# A helical minibinder against a Parapedobacter lipoprotein

Target, a lipoprotein from Parapedobacter (possibly a single domain of it): MKHQSLVITFFIFTSTALILGCKKNDDLQALTGTIVDTGSPALDGCGWLFQVDDTFYYPVNLNEQFQKNGITVSITFKTLNGEHYCFAPSGTPGHPKIQLRSITLK

Starting binder, 73 residues: DKKFESDKYMILIYKNYFKKLVKKKKVKNAKLVNKIIDILFDYAEEMVKNGISLREALTIVISIIIRIIDAAQ

The predicted pose of the binder on its target:
């Protein structure tokens, strides 16, 4: 009998109960994804990004210990205003900026 | 070797963006346009593999894709 829903329910319940009587845009739920090295701006890259499916976030405060290409991490975060732009041919997107609140290796 | 792996991430980022854009804009013949996008980004990958800068490869390919999407609207 396996129910991953207990884990998910616990997470959601804990997140909800903890904070958000106030207001906020940011959830405490964890998001799991991959740290990827897209290369330095000098090589036309975008630096270290956090990939979840086909979305690549720009974490403004990724500590060096987690700057390892291909590692899977679980984060909580705050979404920042604006996007991070690298080199950019006209008509290309920026990356959503996030500030990490927690990050753990999986 | 390390640069090429990084370039592949950047190529994937832009490929995914333009496929989403095709869907968002409801372009005509979206299946064909998506196939053309796949082909063009495969070409970008070959360009960087052969030493062309990522900026130059993506600039060439993306300029073509924008024109195709505009024409297919």
């Amino acid at each position: 009998m396996k129910h991953q829903s207990l884990v998910i329910t616990f997470f959601i319940f804990t997140s909800t109960a903890l904070i958000l009587g106030c207001k906020k845009n940011d959830d405490l739920q964890a998001l799991t994804g991959t740290i990827v090295d897209t290369g330095s701006p000098a090589l036309d890259g975008c630096g270290w990004l956090f990939q979840v499916d086909d979305t690549f976030y720009y974490p403004v405060n990724l500590n060096e210990q987690f700057q390892k290409n291909g590692i899977t991490v679980s984060i909580t975060f705050k979404t920042l205003n604006g996007e991070h732009y690298c080199f950019a041919p006209s008509g290309t997107p920026g990356h959503p900026k996030i500030q990490l609140r927690s990050i753990t290796l999986k | 070797d390390k640069k090429f792996e990084s370039d592949k991430y950047m190529i994937l980022i832009y490929k995914n963006y333009f496929k989403k854009l095709v869907k968002k804009k409801k372009v005509k013949n979206a299946k064909l346009v998506n196939k053309i996008i796949d082909i063009l980004f495969d070409y970008a990958e070959e360009m960087v593999k052969n030493g062309i800068s990522l900026r130059e490869a993506l600039t060439i390919v993306i300029s073509i894709i924008i024109r195709i999407i505009d024409a297919a609207q």

The target site combined strand residues, including Val36, Phe56 and His95, with loops carrying Thr38, Asp44, Asp54 and the stretch from Phe87 to Pro93. The binder laid helix 1 across the strands and adjoining loops, while helix 3 approached the target's Asp44, Phe87 and Pro89.

All structures and binding outcomes here are computed predictions, with no experimental measurement behind them. Every change was made in the binder, and each variant was compared with the working design, the best obtained up to that point.

## The target's Asp44 and Pro93 loops

The first variant combined Leu54Val and Leu58Tyr and was predicted to bind far worse than the starting design. In helix 3, Leu54 had rested against the target's Asp44 and Leu58 against its Phe87, but the variant could not be placed reliably. Valine is shorter than leucine and less suited to a helix, whereas tyrosine is bulkier and carries a hydroxyl, so either could have spoiled the fit.

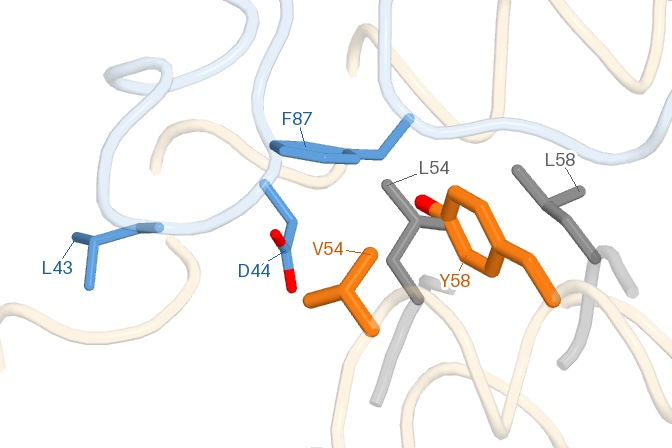
Leu54Val and Leu58Tyr near the target's Leu43, Asp44 and Phe87, with old side chains gray, new ones orange and target residues blue, as in all close-ups. Here and below, any dashes link polar atoms that lie close in one sampled model; the text goes by what most predictions agree on, which may be fewer bonds.

With Tyr17Phe, predicted binding was reduced. This helix 1 tyrosine had lain against the target's Pro93. Phenylalanine kept that contact and added Thr92, while the binder's Tyr14 reached the target's Ala88. The extra contacts do not explain the decline, although a side chain with a polar group may suit this loop better than a plain hydrocarbon ring.

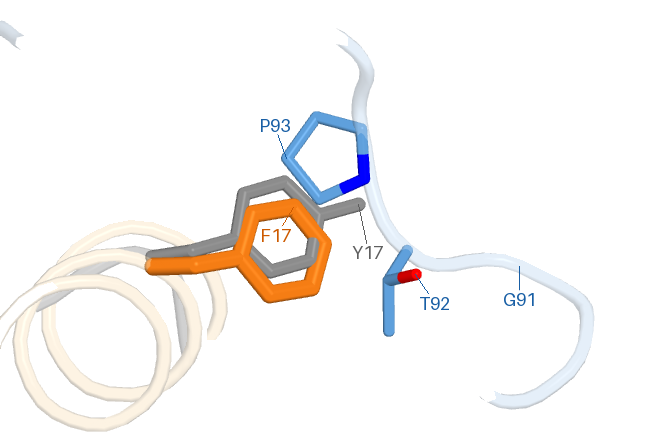
Tyr17Phe beside the target's Gly91, Thr92 and Pro93.

Leu54Phe, made alone, scored far below the working design in predicted binding. Where leucine had met the target's Asp44, phenylalanine left the binding arrangement uncertain. A large, rigid ring probably could not be accommodated this close to the loop.

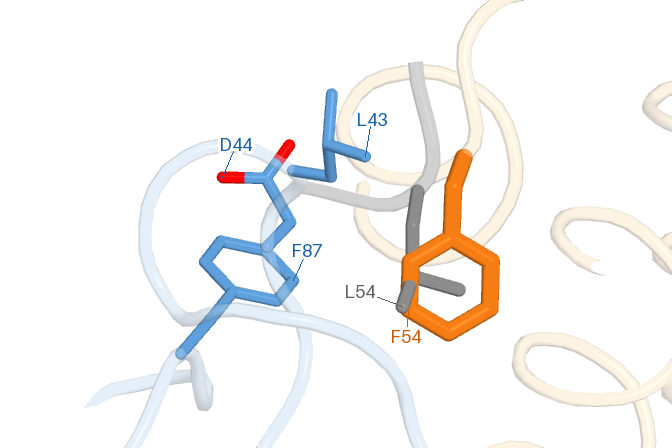
Leu54Phe with the target's Leu43, Asp44 and Phe87.

## The face of binder helix 1

When Met10Trp was paired with Leu12Lys, the modelled interaction became much weaker. Met10 had fitted against the target's Thr38, Gly45 and Cys46, whereas Leu12 only grazed its Gln51 and Phe56. No dependable complex emerged. Tryptophan may have been too broad for a space occupied by flexible methionine, but the new charge at position 12 could also have contributed.

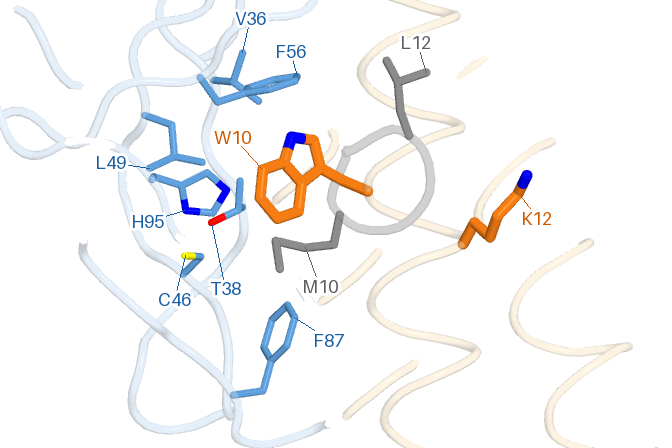
Met10Trp and Leu12Lys among target residues including Thr38, Cys46, Leu49 and Phe56.

Ile13Lys was expected to hurt binding severely. Isoleucine had sat against the rings of the target's Phe56 and His95, and with lysine the binder's position was no longer well defined. The likely cost was exchanging a hydrophobic contact for a charged group that would have to shed water on binding.

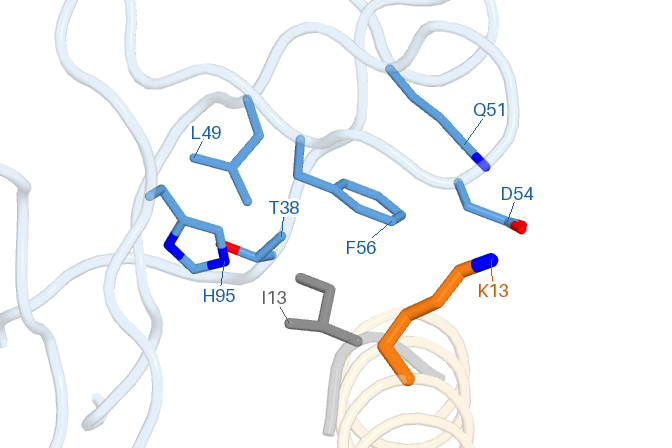
Ile13Lys facing the target's Leu49, Gln51, Phe56 and His95.

The combination of Ser6Pro and Leu58Glu greatly reduced predicted binding. Ser6 had hydrogen-bonded to the backbone of the target's Asp37 and touched Thr38, while Leu58 covered the target's Phe87. The variant had no trustworthy placement. Proline can disrupt a helix and glutamate is a poor partner for an aromatic face, so both changes were plausible causes.

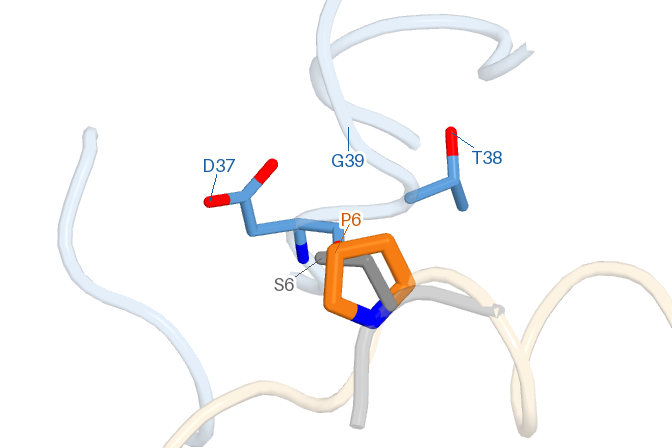
Ser6Pro near the target's Asp37, Thr38 and Gly39, with the variant laid onto the earlier design's pose.

A variant carrying Ser6Lys and Met10Arg was predicted to bind much worse. Both original residues had touched the target's Thr38, with methionine also meeting Gly45 and Cys46, and the new complex could not be modelled with confidence. Although the target's Asp37 and Asp44 were nearby, long cationic side chains may have been hard to bury on this closely fitted surface. Their separate effects remained unknown.

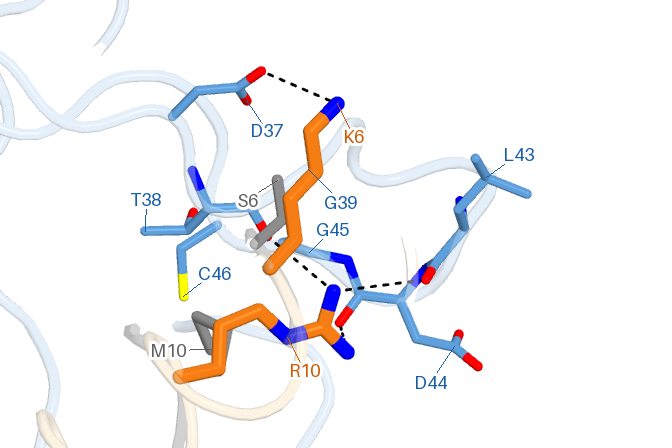
Ser6Lys and Met10Arg beside the target's Asp37, Thr38, Asp44, Gly45 and Cys46.

Lys3His together with Tyr17Phe weakened the modelled interaction sharply. Lys3 had only brushed the target's Leu43, Tyr17 had met its Pro93, and the variant's placement was unreliable. Tyr17Phe alone had done less harm, suggesting that histidine at position 3 added to the loss, though the faint original contact does not explain why.

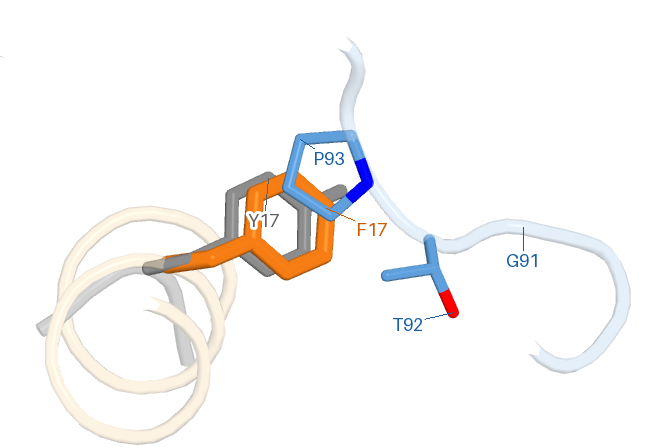
Tyr17Phe shown with the target's Gly91, Thr92 and Pro93.

For Ser6Leu with Ile13Met, predicted binding was essentially unchanged. Leu6 gave up the hydrogen bond to the target's Asp37 but touched Thr38 and Gly39. Met13 retained the target's Phe56 and His95 and extended to Leu49. Elsewhere, the binder's Lys3 settled against the target's Leu43, and its Tyr9 met Thr38 and hydrogen-bonded to Gln51. These hydrophobic replacements appeared tolerable as a pair, but the added contacts brought no net benefit, and the starting design was kept.

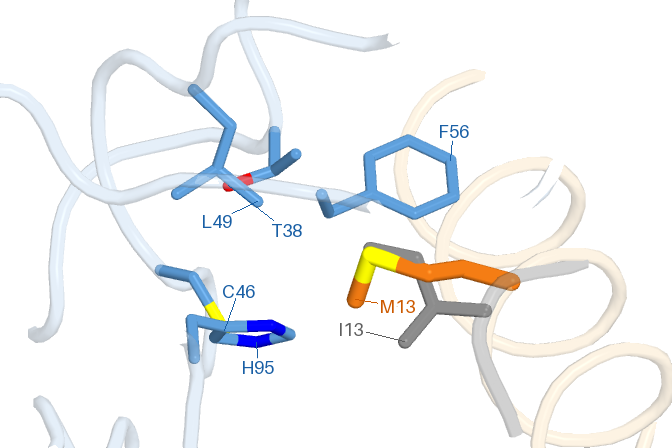
Ile13Met among the target's Thr38, Cys46, Leu49, Phe56 and His95.

## The rim of the site, from the target's Asp54 to Gly91

Lys20Arg and Thr59Tyr together scored far below the working design in modelled binding. Lys20 in helix 1 had lightly touched the target's Asp54, and Thr59 in helix 3 had no persistent target contact. The variant lacked a reliable binding arrangement, which those sparse contacts do not explain. Arginine preserved the charge, while the bulkier tyrosine might have disturbed the binder's own helices, but neither was tested alone.

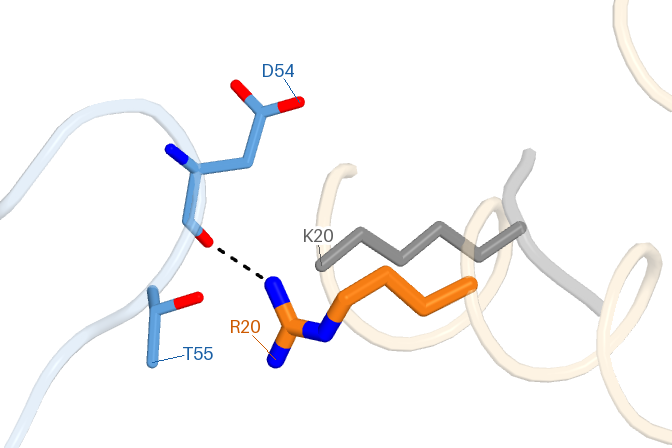
Lys20Arg next to the target's Asp54 and Thr55.

Ser6Ala combined with Tyr17His improved predicted binding. Ala6 stayed against the target's Thr38 without serine's hydrogen bond to Asp37. His17 kept the contact with the target's Pro93 and formed a hydrogen bond to the backbone of Gly91. Alanine favors helices, and histidine offers a compact polar ring that can engage a loop backbone as phenylalanine cannot. Either could have accounted for the gain, and both were carried into the working design.

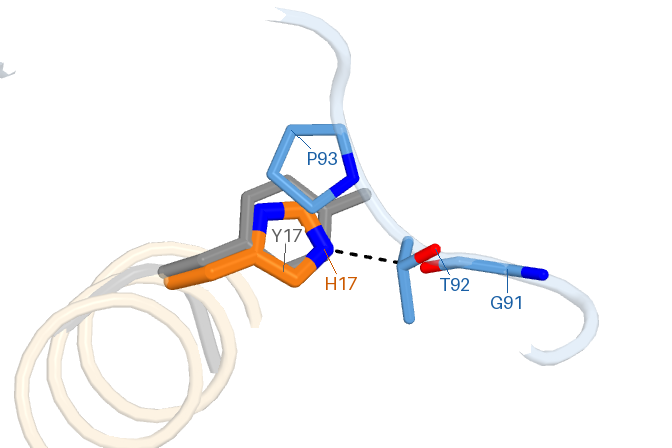
Tyr17His beside the target's Gly91, Thr92 and Pro93.

The pair Arg55Tyr and Ile66Phe was expected to hurt binding greatly. Arg55 in helix 3 had formed a salt bridge and a backbone hydrogen bond with the target's Asp44 while lying against Phe87, and Ile66 had only skimmed the target's Ser90. No convincing complex was obtained. Tyrosine cannot supply the positive charge that complemented Asp44, a plausible explanation, although the larger residue at position 66 may have shared the blame.

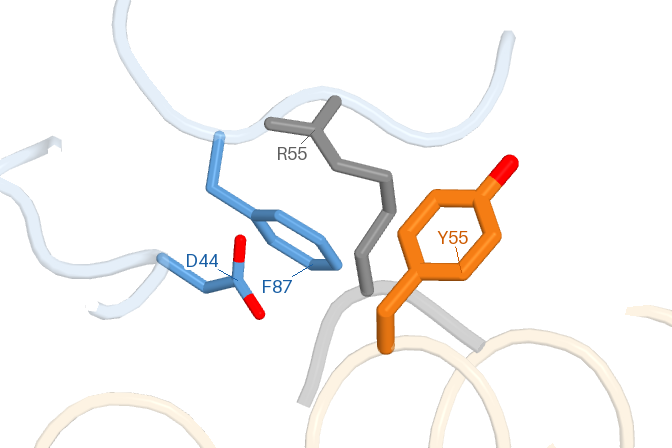
Arg55Tyr with the target's Asp44 and Phe87.

With Tyr9Ser and Leu54Phe, the modelled interaction was much weaker. Tyr9 had covered the target's Val36 and Leu54 had met its Asp44, but the variant could not be positioned with any certainty. Serine removed a broad aromatic surface from helix 1. However, Leu54Phe had already caused a large loss alone, so little could be inferred about position 9.

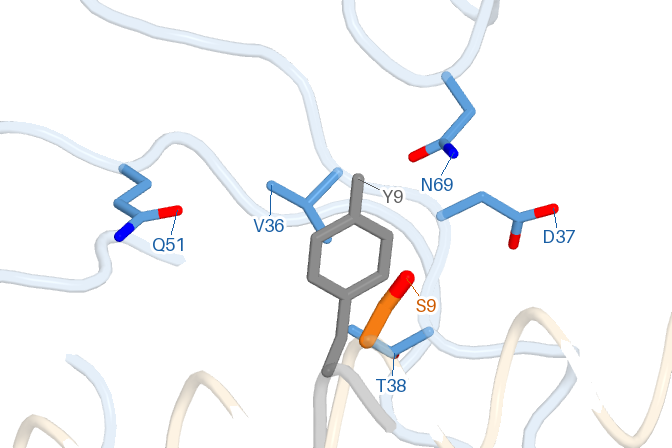
Tyr9Ser near the target's Val36, Asp37, Thr38, Gln51 and Asn69.

The single change Asn16Ile was predicted to bind far better. Asparagine in helix 1 had touched and hydrogen-bonded to the target's Asp54, and isoleucine kept only the close contact. An exposed hydrogen bond competes with water and may have been worth little. Isoleucine probably offered better nonpolar packing at this edge, near the target's Phe56, and it also suits a helix better than asparagine does. The change joined the working design.

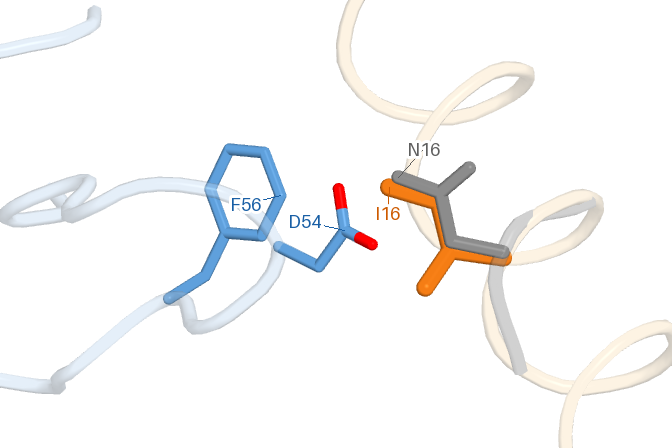
Asn16Ile beside the target's Asp54 and Phe56.

## The flanks facing the target's Asn69 and Ser90

Predicted binding was reduced when Tyr9Asn was combined with Tyr14Glu. Asn9 still touched the target's Val36 and gained hydrogen bonds to Asn69 and the Asp37 backbone. Tyr14 had hydrogen-bonded to the backbone of the target's Phe87 and lain against Thr92 and Pro93, whereas Glu14 merely grazed Thr92.

Elsewhere in that variant, the binder's Ala6, Ile16 and Lys20 gained contacts with the target's Asp37, Phe56 and Asp54, respectively. The binder's Ile13 lost the target's His95, and its His17 lost the bond to Gly91. The pattern suggested that helix 1 had drawn away from the Pro93 loop and that new polar contacts did not compensate, though the two changes could not be separated.

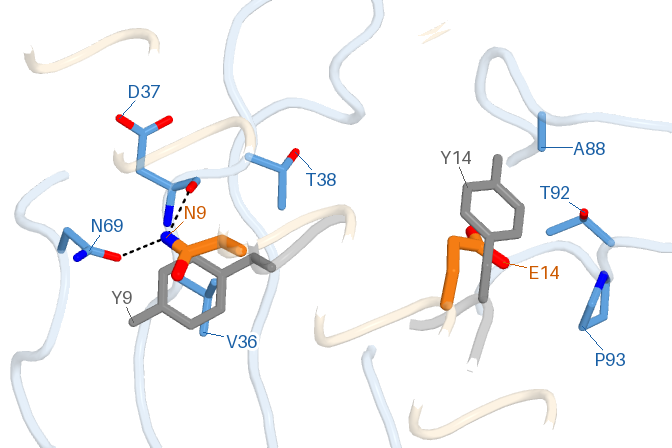
Tyr9Asn and Tyr14Glu with the target's Val36, Asp37, Asn69, Thr92 and Pro93.

Ile65Ala with Ile66Glu scored above the working design in predicted binding. Neither residue at position 65 contacted the target consistently, and Glu66, like isoleucine, only skirted the target's Ser90. The binder's Arg55 also lost its backbone hydrogen bond to the target's Asp44, so the contacts do not explain the gain. An indirect effect on helix 3 was possible, since both new residues favor helices. Both were retained.

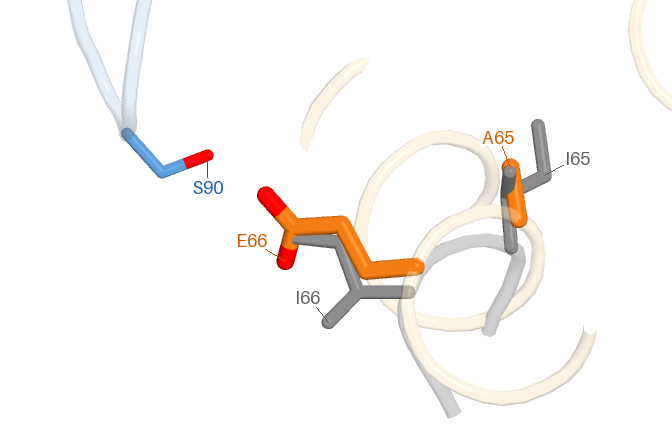
Ile65Ala and Ile66Glu near the target's Ser90.

Glu5Gln left predicted binding about the same. Glutamate, early in helix 1, had made no lasting target contact, and glutamine came only marginally into contact with the target's Asn69. Charge at this peripheral position seemed to matter little, and the change was not kept.

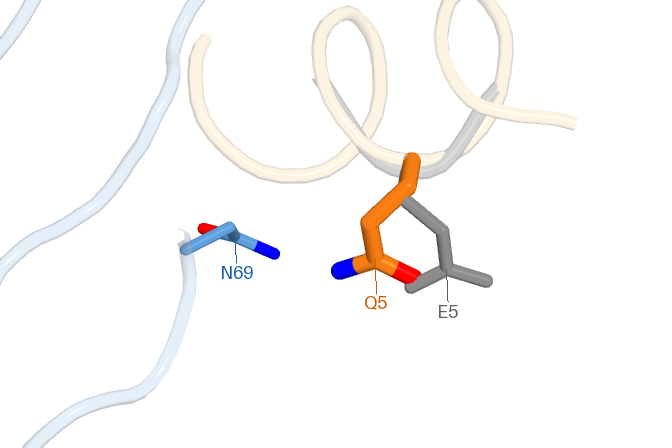
Glu5Gln near the target's Asn69.

## The complete interface

The best design carried Ser6Ala, Asn16Ile, Tyr17His, Ile65Ala and Ile66Glu. It was predicted to bind far better than the starting design, with a confidently modelled interface.

Final binder: DKKFEADKYMILIYKIHFKKLVKKKKVKNAKLVNKIIDILFDYAEEMVKNGISLREALTIVISIAERIIDAAQ

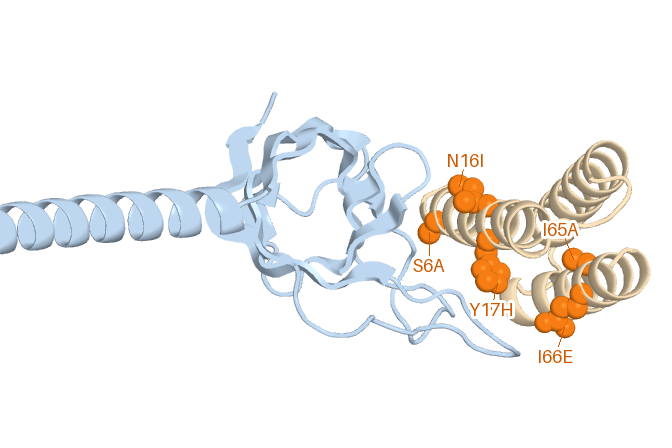
The whole final complex, with the target pale blue, the binder pale orange and side chains that differ from the start as orange spheres.

The predictions favored a largely hydrophobic face on binder helix 1, with Tyr9 over the target's Val36 and Thr38, Met10 against Thr38, Gly45 and Cys46, and Ile13 or possibly methionine against Phe56 and His95. Isoleucine at binder position 16, beside the target's Asp54, gave the clearest individual gain. Small Ala6 suited the surface at the target's Thr38, and the binder's Lys3 and Lys20 met the target's Leu43 and the Asp54 backbone at either end.

At the target's Phe87 to Pro93 loop, the favored binder residues were rings with polar groups, Tyr14 and His17, although the histidine's bond to Gly91 was absent from the final model. In helix 3, the predictions favored keeping Leu54 against the target's Asp44, Leu58 against Phe87, and Arg55 bridging to Asp44, with Ala65 and Glu66 at the periphery.

The clearest changes to avoid were lysine at binder position 13 and phenylalanine at 54 or, less severely, at 17. Paired changes also cautioned against bulky or charged replacements at 10 and 58, proline or lysine at 6, and removal of Tyr14 or Arg55. Throughout, additional contacts or hydrogen bonds were no guarantee of better predicted binding.